# A nanobody against a UbiC transcription regulator-associated domain

The target was a UbiC transcription regulator-associated domain-containing protein from *Streptomyces*, possibly represented by a single domain.

Target sequence: MSAALGIELGEEALRRVRLVQLHDGSPQSLVTAWFPAAVADACPRLAQNAPIAEGTTNYVRRQTGRFPVEGTDITTVRLGSDAEARHLSLEQPVAVAVVLHTAYDQDGQALVCEEGVTPSHLYEEVDNYPMS

The site comprised strands bearing nonpolar V20 and V31 and charged R18 and E114, a helix bearing T56 and T57, and loops around H23 and Y123.

Starting nanobody: EVQLVESGGGLVQAGGSLRLSCAASGFTVRNSYLGWYRQAPGKQRVVVASIGRGGRTIYANSVKGRFTISRDNAKNTVYLQMNSLKPEDTAVYYCARILGLDFQDFASWGQGTQVTVSS

Predicted starting complex, target first:
């Protein structure tokens, strides 16, 4: 379950920050979403500090007709900042995996960009592939 | 059309194992972010494990070390291997396609499969 940490208005994009929580309430990741101004203008609930029960993607689709058809993910690793460690309830030093996800709509235009910061102890990659 | 079909649920004794399957059609699991969720009666549906587009996995602390999410791209299927099952694991388990980095932002669900763990 995620919780909104803050929302900034009046910039090139609407910034929406959420703490995503696991089933037991422990922090899983810190997710920051940036919505282009055109999306933010059509979707006023994105600027409100309240959950959107249908999810932001379905809400944006309903308000604009735009939905994601393609995406890119860039994953990097680094040490977490003091702010990230505080939000994730972890003591420094903490290693984090950072995913930058960009969703593109049916016209190839960016619909949202999300940055997810996940502590390393919750992050695994498993690839099962044939060797014969 | 996008479809997700869960299977593999059932009744099992505590300490036992089950393997859930989620057969996908209408999209490719390789390029999708997918999650297993569970819902006990009268409670919210919550995420227990997810697998990202590059194979990245994340687990709830309550299931880490016991559950394993995996993907078979050739069969377009996602699995949840559940070992060392406990009565608190009793729930309807759902497979869902996750649209963003937030587990709450998903496009489609399967119908669910019941898992019952007896003491």
């Amino acid at each position: 379950m995620s919780a909104a940490l803050g929302i900034e208005l009046g910039e090139e994009a609407l910034r929406r920050v959420r703490l995503v929580q696991l089933h037991d309430g422990s922090p899983q990741s810190l997710v920051t979403a940036w919505f282009p101004a055109a999306v933010a203008d059509a979707c006023p609930r994105l600027a409100q500090n309240a959950p959107i029960a249908e999810g932001t993607t379905n809400y944006v689709r309903r308000q604009t007709g735009r939905f994601p058809v393609e995406g890119t993910d860039i994953t990097t690793v680094r040490l977490g900042s003091d702010a990230e460690a505080r939000h994730l309830s972890l003591e420094q030093p903490v290693a984090v995996a950072v995913v930058l996800h960009t969703a593109y709509d049916q016209d190839g235009q960016a619909l949202v960009c999300e940055e997810g910061v996940t502590p390393s102890h919750l992050y695994e990659e498993v690839d099962n592939y044939p060797m014969s | 059309e996008v479809q997700l079909v869960e299977s593999g649920g059932g009744l099992v004794q505590a300490g036992g194992s089950l393997r859930l399957s989620c057969a996908a059609s209408g999209f490719t699991v390789r390029n999708s972010y997918l999650g297993w969720y569970r819902q006990a009666p009268g409670k919210q549906r919550v995420v227990v494990a997810s697998i990202g587009r590059g194979g990245r996995t994340i687990y709830a602390n309550s299931v880490k070390g016991r559950f394993t999410i995996s993907r078979d791209n050739a069969k377009n299927t996602v699995y949840l291997q559940m070992n060392s099952l406990k009565p608190e694991d009793t729930a309807v388990y759902y497979c869902a396609r996750i649209l963003g980095l937030d587990f709450q932002d998903f496009a489609s669900w399967g119908q669910g499969t019941q898992v019952t763990v007896s003491s």

Numbering is sequential along each chain and follows no antibody scheme. From here on, residues belong to the binder unless marked as the target's. All structures were predicted, and each effect came from comparing modelled interfaces, with nothing measured.

## The CDR3 phenylalanine and the CDR2 flank

The first variant, R56K+F103V, replaced an arginine resting on target Y123 and a phenylalanine lying against target V20 and Q28. Modelling suggested that the binder lost affinity. No reliable pose emerged, so neither mutation could be singled out.

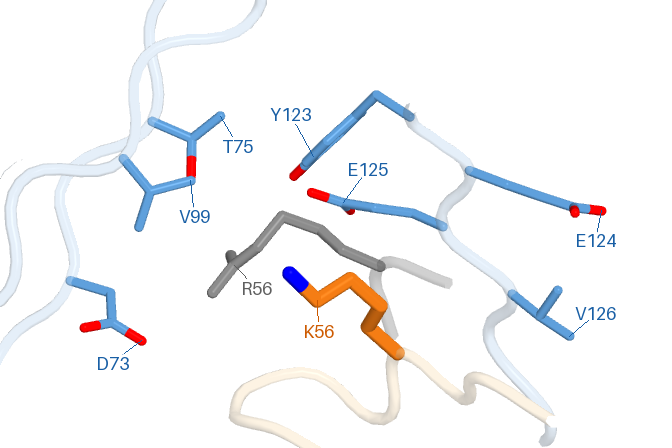
R56K near target Y123 and E124, with the old side chain gray, the new one orange and target residues blue. The close-ups each come from a single predicted structure, whose polar contacts are dashed; a bond that most other predictions lack is treated as absent in the text.

Variant R56K+F103H altered the same contacts while keeping a ring at 103. Predicted affinity decreased relative to the running best, still the starting design. The binder's placement was uncertain, but histidine may have been too polar for target V20.

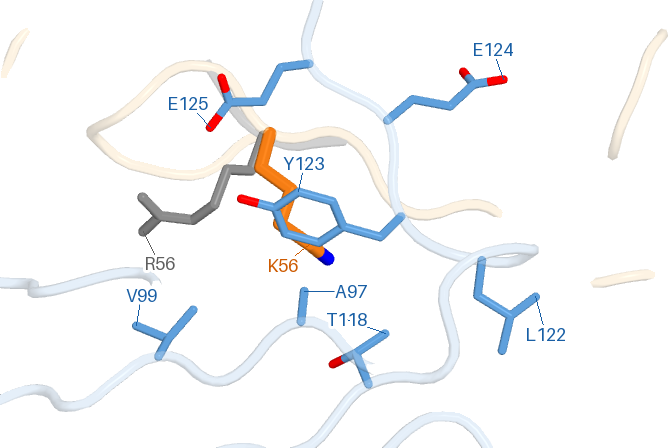
R56K laid onto the earlier pose, near target L122, Y123 and E124.

R56G+I58L removed the arginine side chain and reshaped an isoleucine touching target Q28. For this variant, predicted affinity held steady, and it was not kept. G56 had no stable partner, while L58 still met target Q28. The arginine thus seemed dispensable, casting suspicion on F103 replacement in the earlier losses.

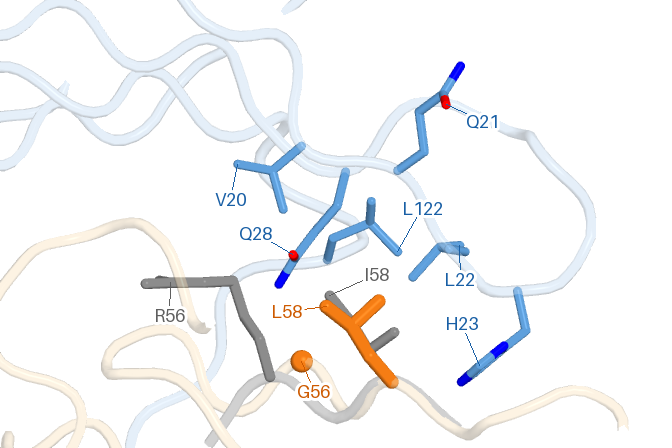
R56G+I58L near target L22, Q28 and L122, with the old binder laid onto the new pose.

F103S+D105N removed the ring from target V20 and Q28 and neutralized an aspartate hydrogen-bonded to target T56 and T57. In this binder, the pair reduced predicted binding. No dependable pose was found, and either lost packing or lost charge could have been responsible.

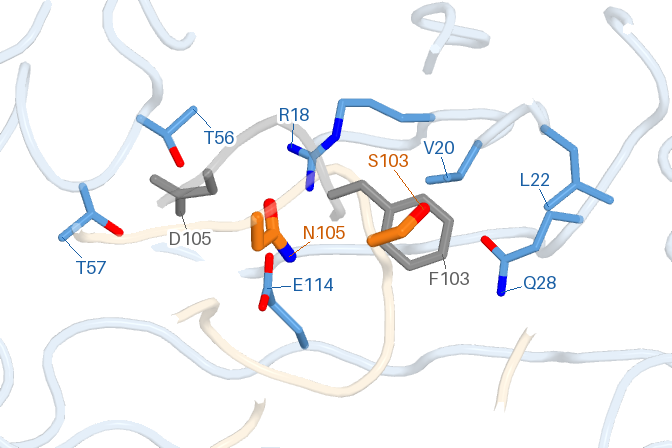
F103S+D105N laid onto the earlier pose, near target V20, Q28, T56 and T57.

R56K+F103N returned to the residues touching target Y123, V20 and Q28. Modelling indicated weaker binding and left the pose unresolved. Every smaller replacement for F103 had now accompanied a loss, suggesting a need for nonpolar bulk, although none was tested alone.

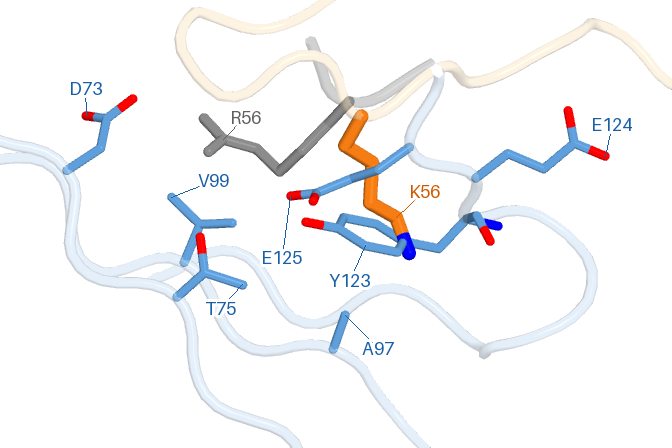
R56K superimposed on the earlier pose, beside target V99, Y123 and E124.

## Contacts with the strands and the acidic loop

Variant Y59V+G100S changed a tyrosine grazing target L22 and a glycine grazing target H101 and E114. Computed affinity roughly matched the running best, which stood. V59 brushed target L122 and S100 brushed target E114, contacts probably too light to matter.

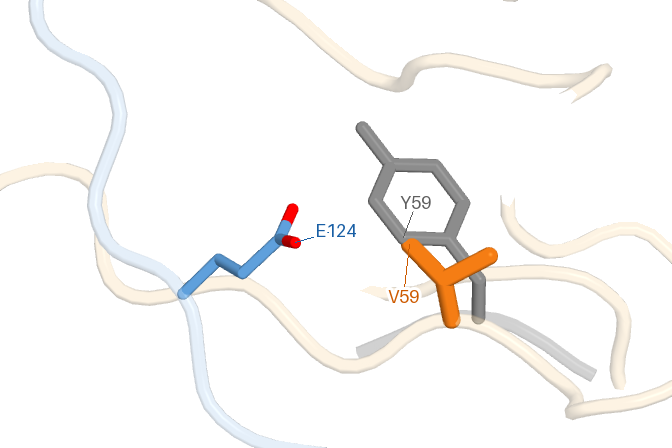
Y59V with target E124.

G55Y+L99H replaced a glycine sharing a backbone hydrogen bond with target V126 and a leucine against target T57. For this variant, predicted affinity improved, making it the running best. In a shifted pose, Y55 lay against target T118 and H99 still met target T57. R53 gained a hydrogen bond to target H101, while G54 and R56 bonded to the target backbone at E124 and H121. These bonds may have outweighed packing lost at target H23, Q28 and Y123.

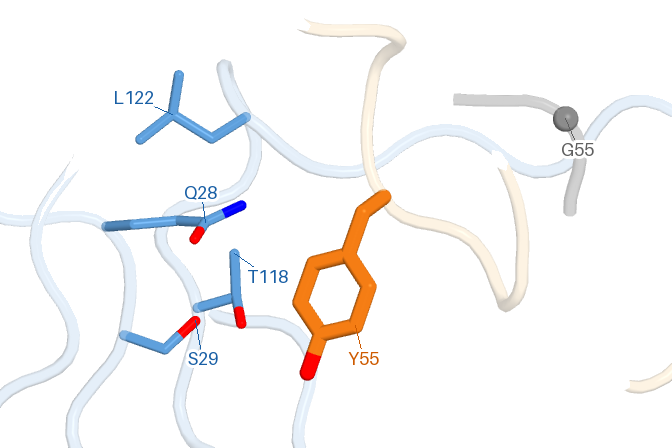
G55Y near target T118 and L122, with the old binder laid onto the new pose.

G54P+D102A altered the glycine newly bonded to target E124 and an aspartate that formed a salt bridge with target R18 and a hydrogen bond with target S2. In this binder, the pair sharply reduced predicted binding, leaving no credible pose. Proline lacks a backbone hydrogen-bond donor and alanine lacks charge, so both attachments may have failed.

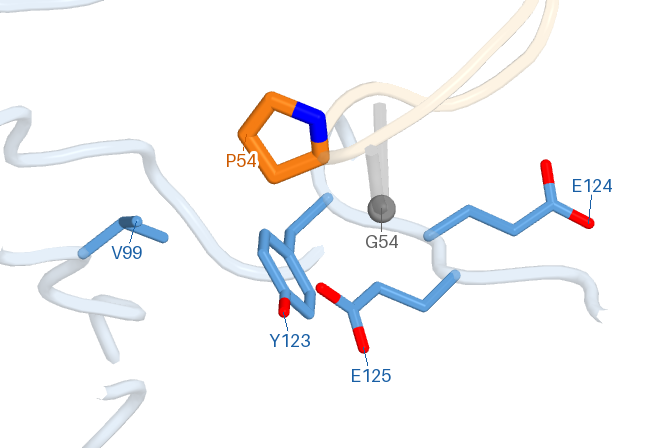
G54P near target Y123, E124 and E125.

R56Y+D102H changed that aspartate along with R56, which now bonded to the backbone of target H121 and L122 and formed a salt bridge with target E124. Modelling suggested a large loss of affinity. The pose was uncertain, but removing two salt bridges was a plausible cause.

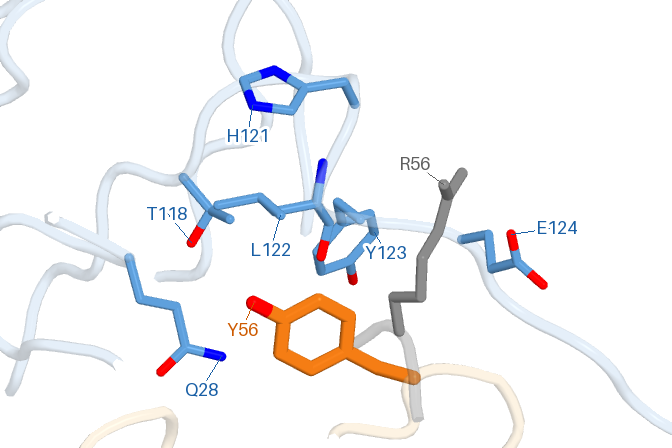
R56Y laid onto the earlier pose, near target H121, L122 and E124.

Variant R53L+Y55S replaced an arginine engaging target D73 and H101 and the tyrosine against target T118. Predicted affinity decreased relative to the running best. L53 touched target D73 without a salt bridge, and S55 only skimmed the acidic target loop at E124–D127. The pose shifted and R56 lost its polar contacts, suggesting that the CDR2 contacts depended on one another.

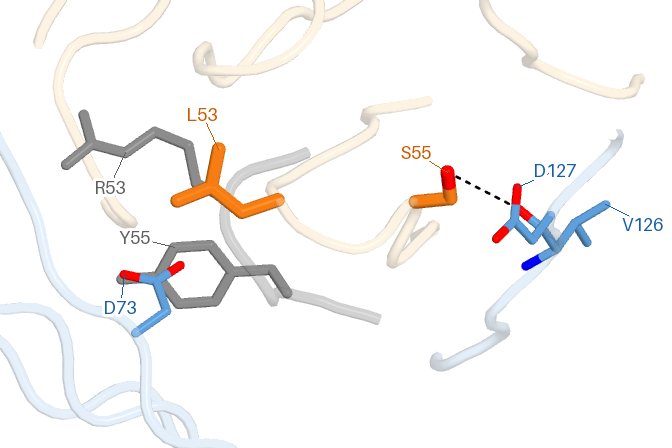
R53L+Y55S near target D73, V126 and D127, with the old binder laid onto the new pose.

## The polar side of CDR3, and CDR1

G100V+D105E enlarged the glycine near target H101 and E114 and lengthened the aspartate bonded to target T56 and T57. For this variant, computed affinity declined steeply, with no trustworthy pose. An extra methylene may have misplaced the carboxylate at the start of the helix, though valine could also have contributed.

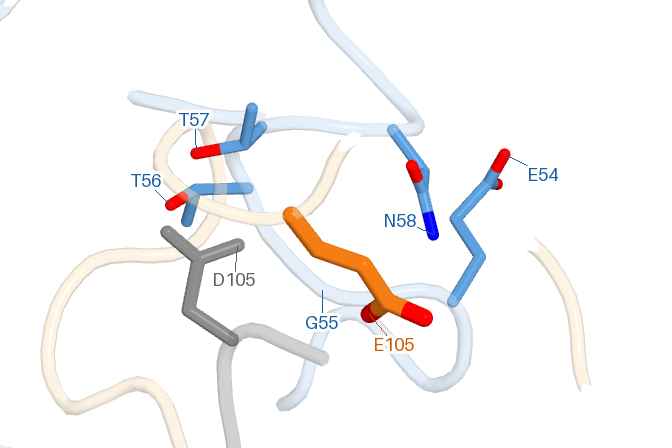
D105E laid onto the earlier pose, near target T56, T57 and N58.

H99L+Q104D restored leucine beside target T57 and replaced a glutamine hydrogen-bonded to target S2 and R18. In this binder, the pair left predicted binding about the same and was not retained. L99 kept the packing, and D104 bonded to the backbone of target M1 and S2. This hinted, without isolating it, that histidine had not been essential to the earlier gain.

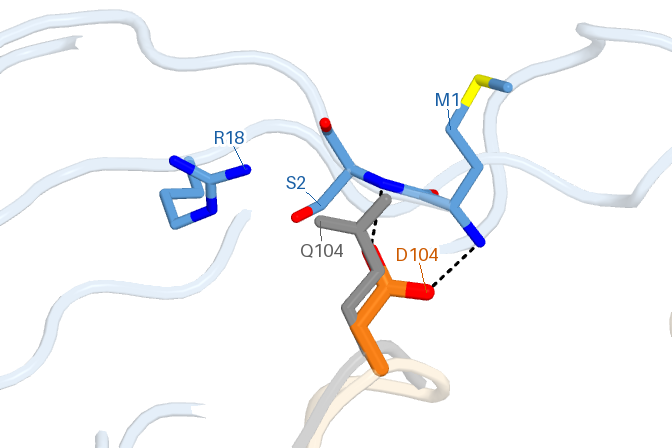
Q104D with target M1, S2 and R18.

Y33R+Q104N changed the same glutamine and a CDR1 tyrosine that scarcely reached target Q28. Modelling suggested that the binder gained affinity, and both mutations were carried forward. The pose shifted, R33 formed a salt bridge with target D73, and N104 hydrogen-bonded to target S2 and the backbone of target M1 and Q21. G54 and Y55 also gained backbone bonds to the acidic loop. The added charge pair and rearranged hydrogen bonds may both have helped.

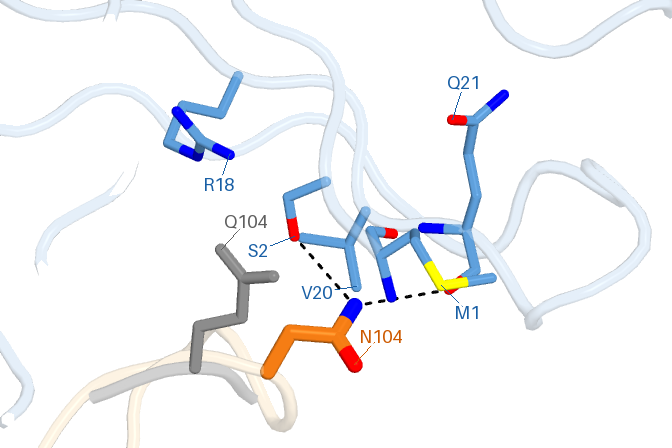
Q104N near target M1, S2 and Q21.

Variant D102E+F106V lengthened the partner of target R18 and shrank a phenylalanine skimming target A53–G55. Predicted affinity about matched the running best, which stayed in place. E102 kept the salt bridge but approached the like charge of target E114, while the V106 backbone bonded to target N58. CDR2 lost two backbone bonds to target E124, so gains and losses perhaps cancelled.

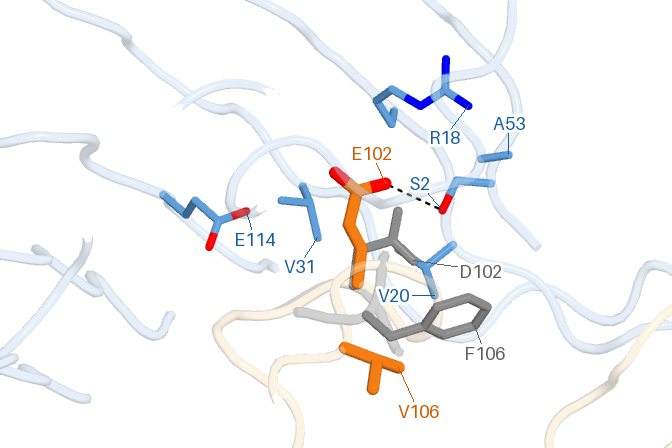
D102E+F106V near target R18, A53 and E114.

## Around the target's acidic residues and helix

R56G+G100T removed an arginine contacting target H121, L122 and E124 and added a side chain where glycine grazed target H101 and E114. For this variant, predicted affinity improved, and it became the running best. T100 nestled against target E114. Binder T57 took over backbone pairing with target E124 from G54 and Y55, and framework N73 bonded to the backbone of target N128. Threonine may have filled a gap while glycine let CDR2 settle differently. Since threonine resembles valine in size, crowding alone seemed unlikely to explain the G100V+D105E loss.

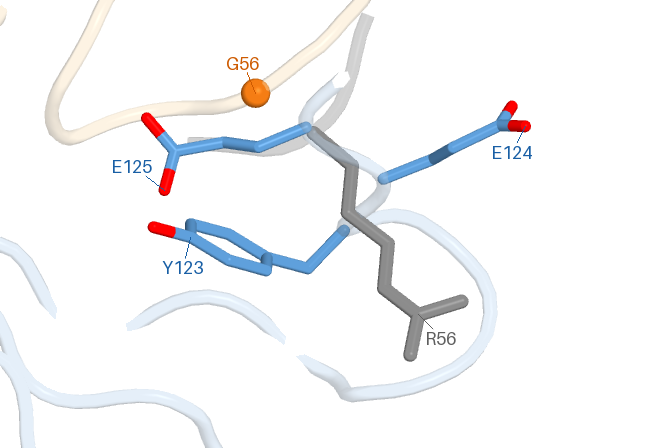
R56G near target Y123, E124 and E125, with the old binder laid onto the new pose.

R53H+D105L replaced an arginine against target D73 and an aspartate that now hydrogen-bonded to target T56 and formed a salt bridge with target R18. In this binder, the pair greatly reduced predicted binding. H53 bonded to target E125, and L105 lay against target F35 and T56. The pose shifted, breaking the bridge between R33 and target D73. Loss of the carboxylate was a likely contributor, consistent with the other D105 variants.

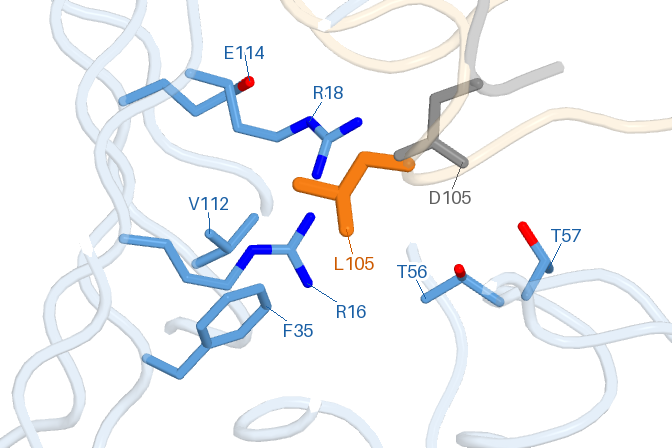
D105L near target R18, F35 and T56.

G52S+Y59F changed residues in faint contact with target E125 and L22, respectively. Modelling suggested that the binder retained its affinity, and neither mutation was adopted. S52 had no consistent partner and F59 still only brushed target L22, so both positions appeared peripheral.

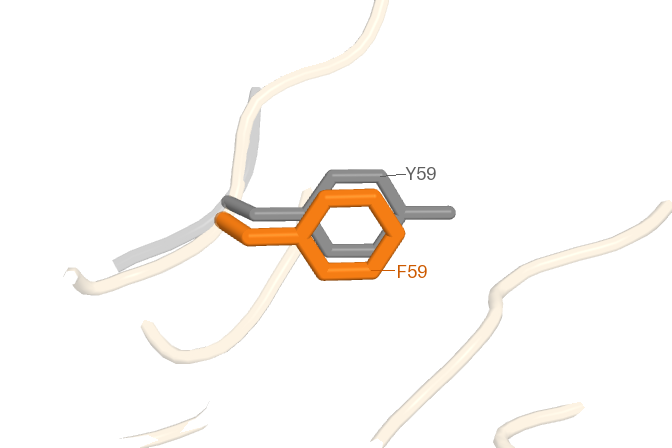
Y59F, with no target residue close enough to be drawn.

## The assembled interface

The best design overall carried Y33R+G55Y+R56G+L99H+G100T+Q104N. It was predicted to bind far better than the starting nanobody, and its interface was modelled with confidence.

Final nanobody: EVQLVESGGGLVQAGGSLRLSCAASGFTVRNSRLGWYRQAPGKQRVVVASIGRGYGTIYANSVKGRFTISRDNAKNTVYLQMNSLKPEDTAVYYCARIHTLDFNDFASWGQGTQVTVSS

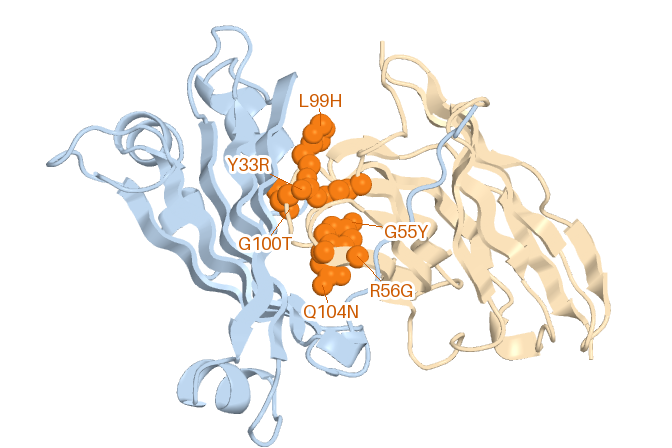
The final complex, with the target pale blue, the binder pale orange and side chains that differ from the start as orange spheres.

The predictions favored a nonpolar CDR3 center: L101, never varied, against target V31 and V99, and F103 against target V20, L22 and Q28. Around it, they favored an acid at 102 for target R18, with either aspartate or glutamate tolerated, and the short D105 for target T56 and R18. Histidine or leucine at 99 could cover target T57.

The gains came from paired mutations, so credit was shared. R33, facing target D73, arrived with N104, bonded to target Q21. T100, against target E114, arrived with flexible G56. Y55 arrived with H99 but had no firm contact in the final model, where CDR2 held target E124 and E125 through its backbone and R53 rested on target D73.

The predictions argued against shrinking F103, neutralizing D102, replacing D105 or R53, and placing proline at 54, although each was tested only alongside another mutation.